Side-chain changes in a nanobody against a bacterial antibiotic biosynthesis monooxygenase

The nanobody covered a surface of this monooxygenase where helices meet an adjoining strand, a mix of hydrophobic and charged side chains. All the structures and binding effects described here came from computation, not measurement, so they may be mistaken.

Target: MVIEYIRYRIDASRRDEFERAYAEGSRSLETSSHCLTYEVGRGVEDPESYIVRIEWDSVEGHEQGFRKSPEFGEFFAAVKPFFDDIQEMRHYEAIGPTVA

Starting nanobody: EVQLVESGGGLVQPGGSLRLSCAASGFKSRVGTIAWFRQAPGKEREGVSGISLDDGRTYYADSVKGRFTISSDNAKNTVYLQMNSLRPEDTAVYYCARIYEFNDDEPSPDEVVYWGKGTLVTVSS

The two are predicted to dock like this:
């Protein structure tokens, strides 16, 4: 299991559009057998800041499974307009107290 | 607006060399990934090479390994593809592209965020 964090900065004028895009994209994540869980947070101190946290079964499951699947095409189409607003997009290994 | 402009294509004899450039503009300050694709007549676009502008990791298709070298000049927002020992089967329109995310795998057209307009490379005896 690995965690992907995608950090965005979204201008306030696009907030509703961004949140709708991820509501739509989340259906694709829910369909994937490789996505274990996901969540999207809006910054409290800075509401233009967003973080997307996705748990994948493995890096291979994300990159070879989900990214090569039809549901990725739908996910990518939904969130593609915001690609240039990404500040960071990386996989992380969980360190305790995480259970397997 | 992000723009990708290729240059350096042309006609070259087998065994010759060309250097393609991909000038990027409108990038936000964050680092991304640029890949080169090519499309020969009657064929599908295929990934040729890619470079992560973040950490410098590179990919090469087996058909070009040892002959092509990808590099970047971040100060100029430009990615280069040095093509040596060119063969007639390298004839194609070459496209640079901004892609979703780099990994050690072949770049896929399905992950392209922005395409360049392409530059023609012809290798002919």
């Amino acid at each position: 299991m690995v965690i992907e964090y995608i950090r965005y900065r979204i201008d306030a004028s696009r907030r509703d559009e961004f949140e709708r895009a991820y509501a739509e994209g989340s259906r694709s994540l829910e369909t994937s057998s490789h996505c274990l869980t996901y969540e999207v947070g809006r910054g409290v101190e800075d509401p233009e800041s967003y973080i997307v946290r996705i748990e994948w079964d493995s890096v291979e499951g994300h990159e070879q499974g989900f990214r090569k699947s039809p549901e990725f095409g739908e996910f990518f189409a939904a969130v593609k307009p915001f690609f240039d607003d990404i500040q960071e997009m990386r996989h992380y290994e969980a360190i305790g107290p995480t259970v397997a | 607006e992000v723009q990708l402009v290729e240059s350096g294509g042309g006609l070259v004899q087998p065994g010759g060399s060309l250097r393609l450039s991909c000038a990027a503009s409108g990038f936000k300050s964050r680092v991304g990934t640029i890949a080169w694709f090519r499309q020969a007549p009657g064929k599908e676009r295929e990934g040729v090479s890619g470079i992560s502008l973040d950490d410098g990791r590179t990919y090469y298709a087996d058909s070009v390994k040892g002959r092509f070298t990808i590099s970047s000049d971040n100060a100029k927002n430009t990615v280069y593809l040095q093509m040596n020992s060119l063969r007639p089967e390298d004839t194609a329109v070459y496209y640079c592209a901004r892609i979703y995310e780099f990994n050690d795998d072949e770049p896929s057209p399905d992950e392209v965020v922005y395409w360049g307009k392409g530059t023609l490379v012809t290798v002919s005896s």

Residues are numbered sequentially along each chain, not by an antibody scheme. At the start, the binder's CDR3 lay across target F72, F76, F83 and M89 and paired acidic side chains with R67 and K68. CDR1 reached target D84 and D85, and CDR2 reached R90. Each variant was compared with the template, meaning the best design up to that point.

V112G in CDR3 left predicted affinity about the same. The valine had only grazed target F76 and K80, while glycine made a backbone hydrogen bond to K80. Binder K28 and S29 gained contacts with target D84, but Y114 lost its hydrogen bond there and E111 left target F72, so gains and losses may have cancelled.

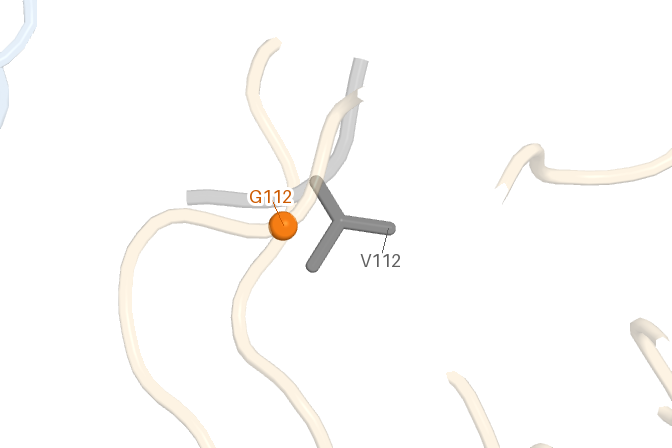
V112G, with no target residue near enough to draw; close-ups show the old side chain in gray, the new one in orange and target residues in blue. Only one of the repeated predictions is pictured each time, with dashes for its possible hydrogen bonds; the description keeps to bonds found in a majority of the models.

R98Y, also in CDR3, was predicted to be harmless. Tyrosine kept the packing on target F83 but gave up the salt bridge to D84, which suggests that this charge pair was dispensable.

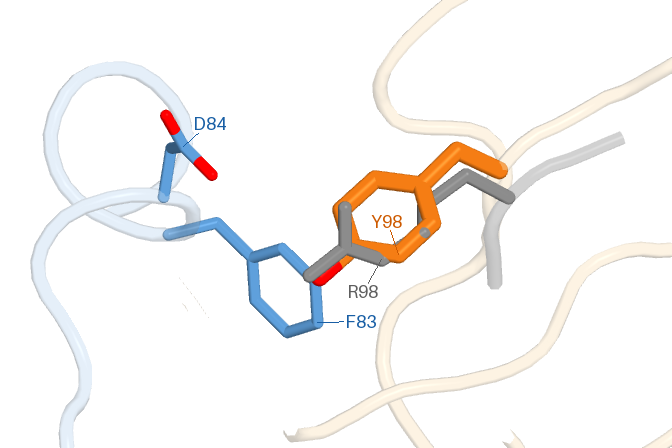
R98Y with target F83 and D84.

With Y100W in CDR3, the modelled interaction got stronger. Tyrosine had packed on target R67, F72, F76, F83 and M89. Tryptophan let go of R67, kept the rest and also reached V79 and I86, so its larger ring probably filled this hydrophobic patch more completely. Binder D55 gained a salt bridge to target R90 as well. This variant became the template.

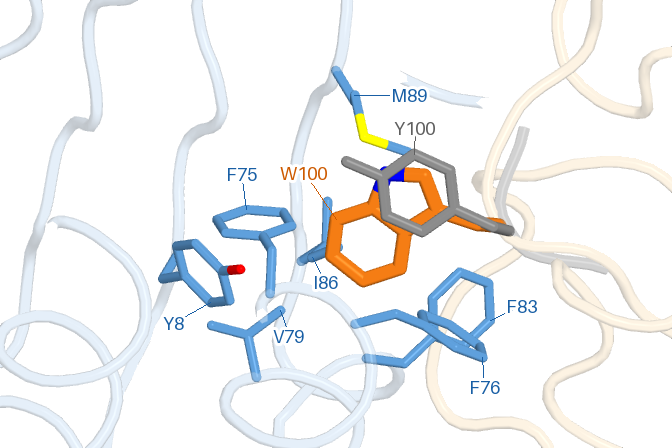
Y100W among target F76, V79, F83, I86 and M89.

D54E in CDR2 ranked about level with the new template. There the aspartate only brushed target M89 and R90. The longer glutamate packed against R90, with no evident benefit.

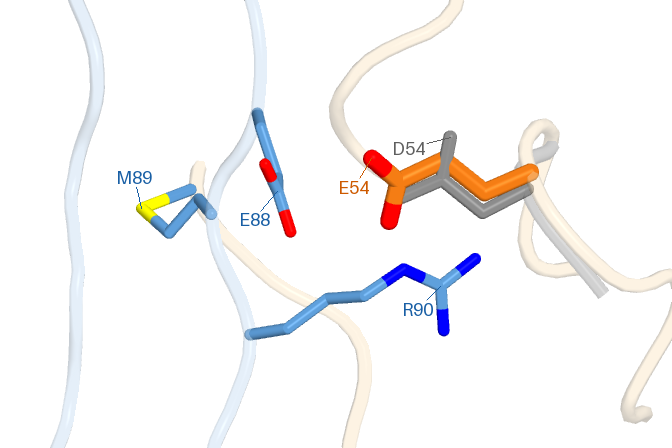
D54E near target E88, M89 and R90.

K28R in CDR1 made no real difference to predicted binding. Like lysine, arginine packed on target D84 and formed a salt bridge with D85, although it also came near the positive charge of target R14.

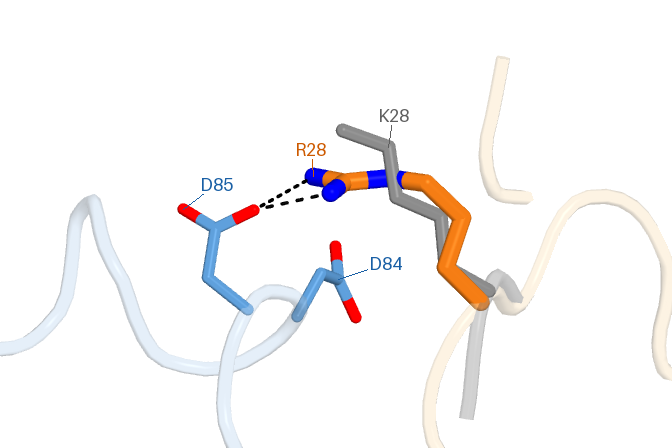
K28R beside target D84 and D85.

V31W in CDR1 was predicted to be very harmful. Valine had packed along target I86, Q87, E88 and M89, whereas the tryptophan variant could not be placed reliably on the target. Most likely a bulky ring had no room so close to the strand.

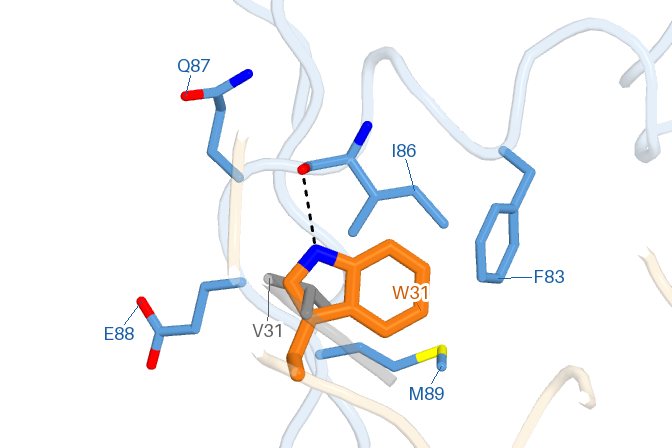
V31W with target F83 and I86 through M89.

Predicted affinity decreased with V113L in CDR3. Leucine touched the same target residues as valine, F76, K80 and F83, while neighboring binder Y114 lost its packing on target D84. The longer side chain may have nudged the loop, but the contacts gave no clear explanation.

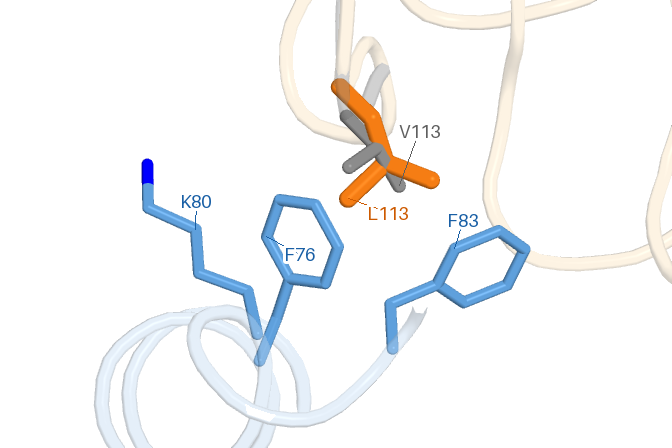
V113L against target F76, K80 and F83.

D54R ranked far worse. The aspartate had sat at the edge of target M89 and R90, and with arginine no dependable binding arrangement emerged. Since glutamate was tolerated here, repulsion from R90 is a plausible cause, perhaps compounded by size.

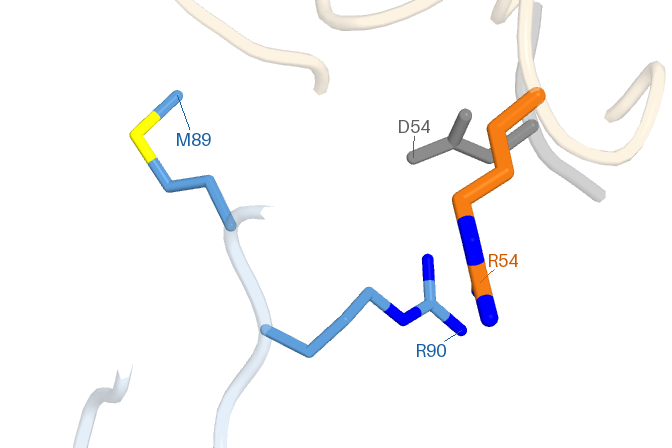
D54R near target M89 and R90.

V112L was predicted to diminish binding. In place of valine's faint contact with target F76 and K80, leucine made a backbone hydrogen bond to K80, and binder W100 picked up target F75. Those added contacts did not account for the decline.

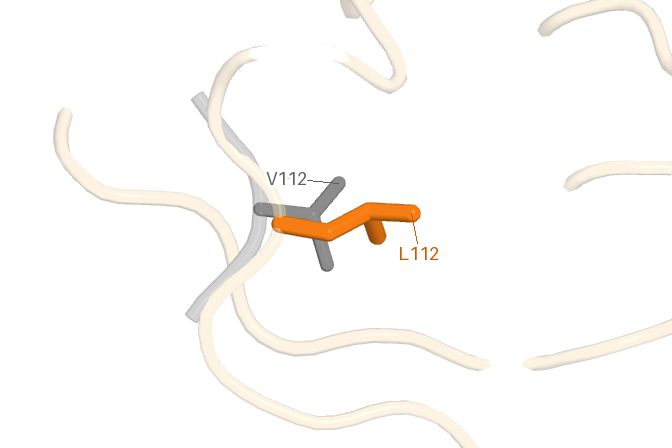
V112L, with no target residue close enough to show.

The modelled interaction got weaker with V112I too. The same K80 hydrogen bond and F75 contact appeared, and binder D55 lost its salt bridge to target R90. Glycine had been tolerated on the starting design, so this position may simply disfavor side chains larger than valine.

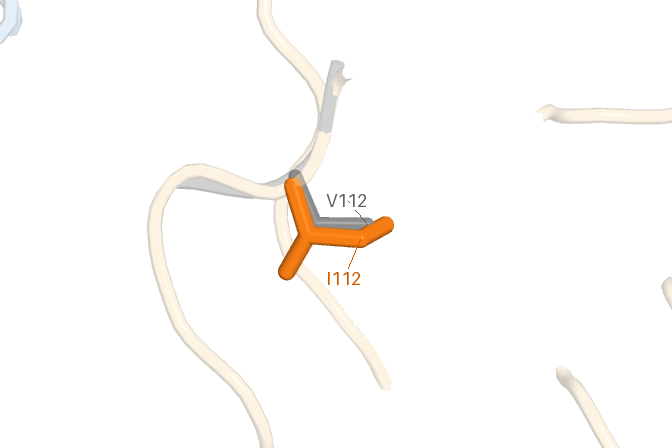
V112I, with no target residue within drawing range.

D110L in CDR3 had a neutral predicted effect. Aspartate and leucine both only skimmed target F76, so the added hydrophobic surface apparently found little to cover. Binder W100 again reached target F75, a contact that evidently did not track the outcome.

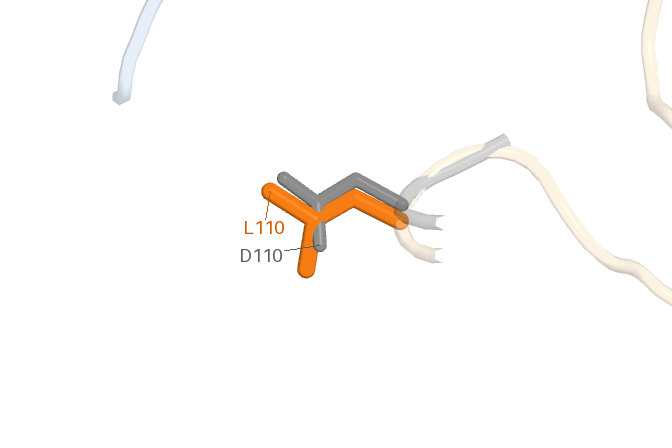
D110L, shown without target residues because none is close enough.

Predicted affinity held steady with D105T in CDR3. A salt bridge to target K68 became a hydrogen bond to the same lysine, suggesting that a full negative charge was not required here.

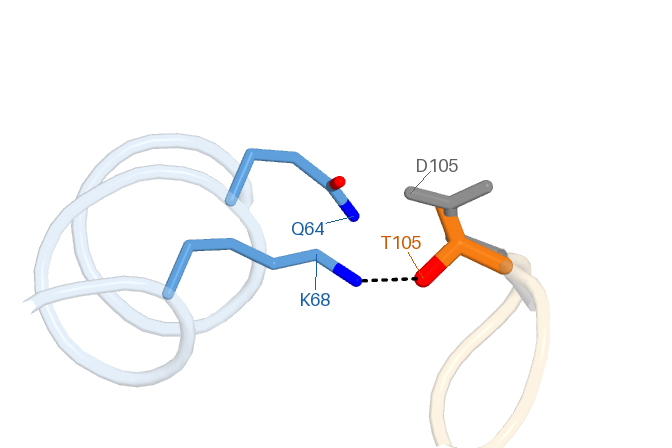
D105T with target Q64 and K68.

E101K in CDR3 was predicted to diminish binding sharply. Glutamate had formed a salt bridge with target R67, despite lying near the acidic E4. Lysine kept the backbone hydrogen bond to R67 and added a bond to the M89 backbone, but it packed against R67, putting positive charges together. That repulsion probably hurt, and the loss of the salt bridge between binder D55 and target R90 may have contributed.

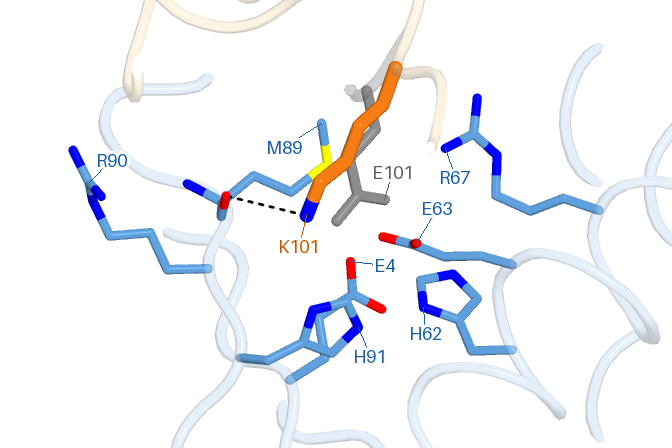
E101K with target E4, E63, R67 and M89.

D104N in CDR3 ranked neither better nor worse. The aspartate had hardly met target E63, and asparagine had no persistent target contact, as expected of a peripheral position.

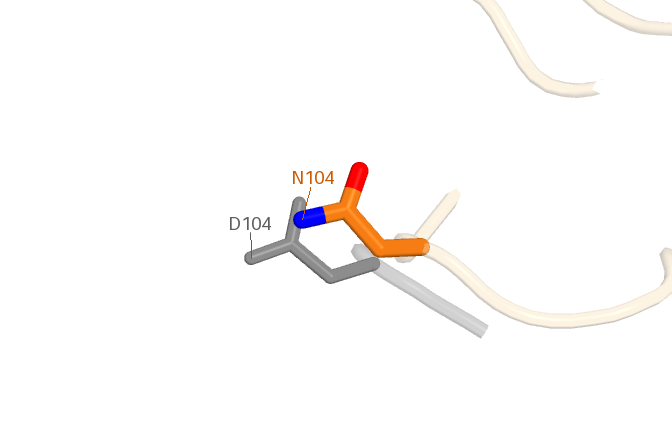
D104N, with no target residue near enough to appear.

D105Y also left the modelled interaction essentially unchanged. Tyrosine traded the salt bridge with target K68 for packing on E63 and Q64. Together with the threonine result, this pointed to a permissive position.

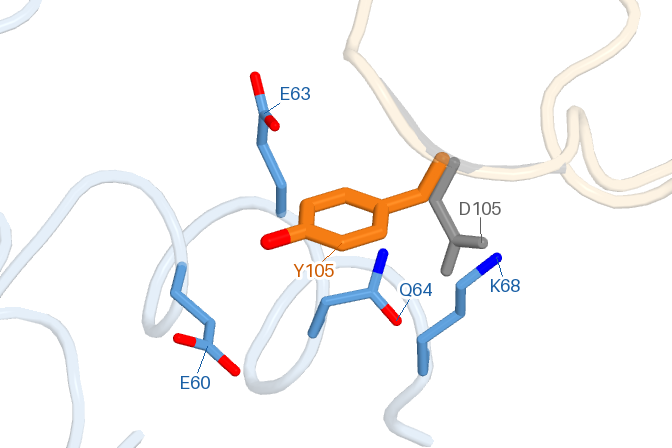
D105Y near target E63, Q64 and K68.

E111R in CDR3 was predicted to be harmful. Both side chains packed on target F72, but glutamate's salt bridge to R67 gave way to a hydrogen bond with the R67 backbone, and binder E101 lost its own backbone hydrogen bond to R67. As at position 101, positive charge seemed a poor match for this arginine.

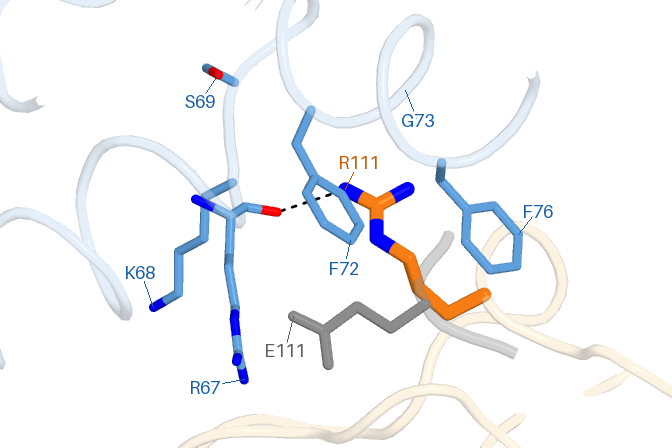
E111R with target R67, K68, F72 and F76.

N103W in CDR3 was predicted to boost binding greatly. Asparagine had packed only on target E63, whereas tryptophan lay against H62, E63, R67 and H91. A broad aromatic ring can pack on histidine rings and the flat end of arginine, which likely explains the gain. Binder E101 lost its salt bridge and hydrogen bond to R67, while D105 gained a salt bridge to it. This variant, carrying Y100W as well, became the template.

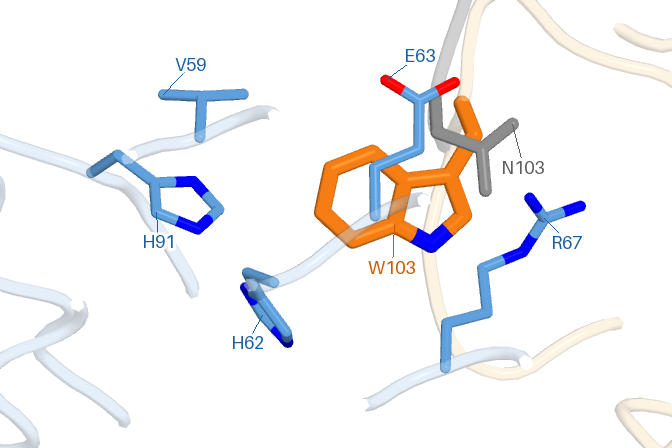
N103W among target H62, E63, R67 and H91.

D54E, tried on this template, again left predicted affinity about where it was. This time aspartate already formed a salt bridge with target R90, and glutamate simply preserved it.

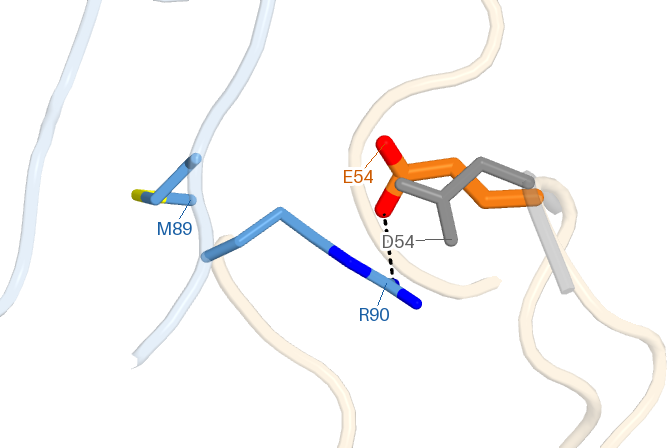
D54E alongside target M89 and R90.

The best design overall carried Y100W and N103W. It ranked far better than the starting nanobody, and its interface was predicted with confidence.

Final nanobody: EVQLVESGGGLVQPGGSLRLSCAASGFKSRVGTIAWFRQAPGKEREGVSGISLDDGRTYYADSVKGRFTISSDNAKNTVYLQMNSLRPEDTAVYYCARIWEFWDDEPSPDEVVYWGKGTLVTVSS

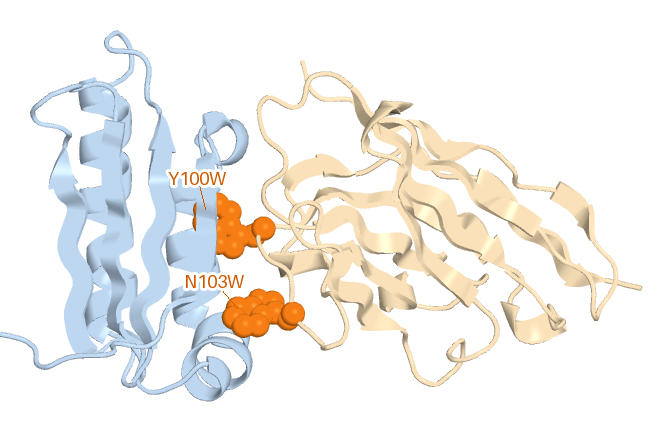
The whole final complex, with the target in pale blue, the binder in pale orange and side chains that differ from the start as orange spheres.

For this target, the predictions favored large aromatic side chains at two CDR3 positions: W100 in the hydrophobic patch of target F76, V79, F83, I86 and M89, and W103 against target H62, E63, R67 and H91. Around these anchors they favored compact side chains, with valine at binder 31 against the strand, valine at 113 on target F76 and F83, and nothing larger than valine at 112.

They also favored acidic over basic residues at binder 101 and 111, near target R67, and at 54, near target R90. Individual salt bridges often looked expendable, and binder positions 28, 98, 104, 105 and 110 tolerated the substitutions tried. The predicted liabilities to avoid were positive charge facing the target's R67 or R90, and extra bulk at binder 31, 112 or 113.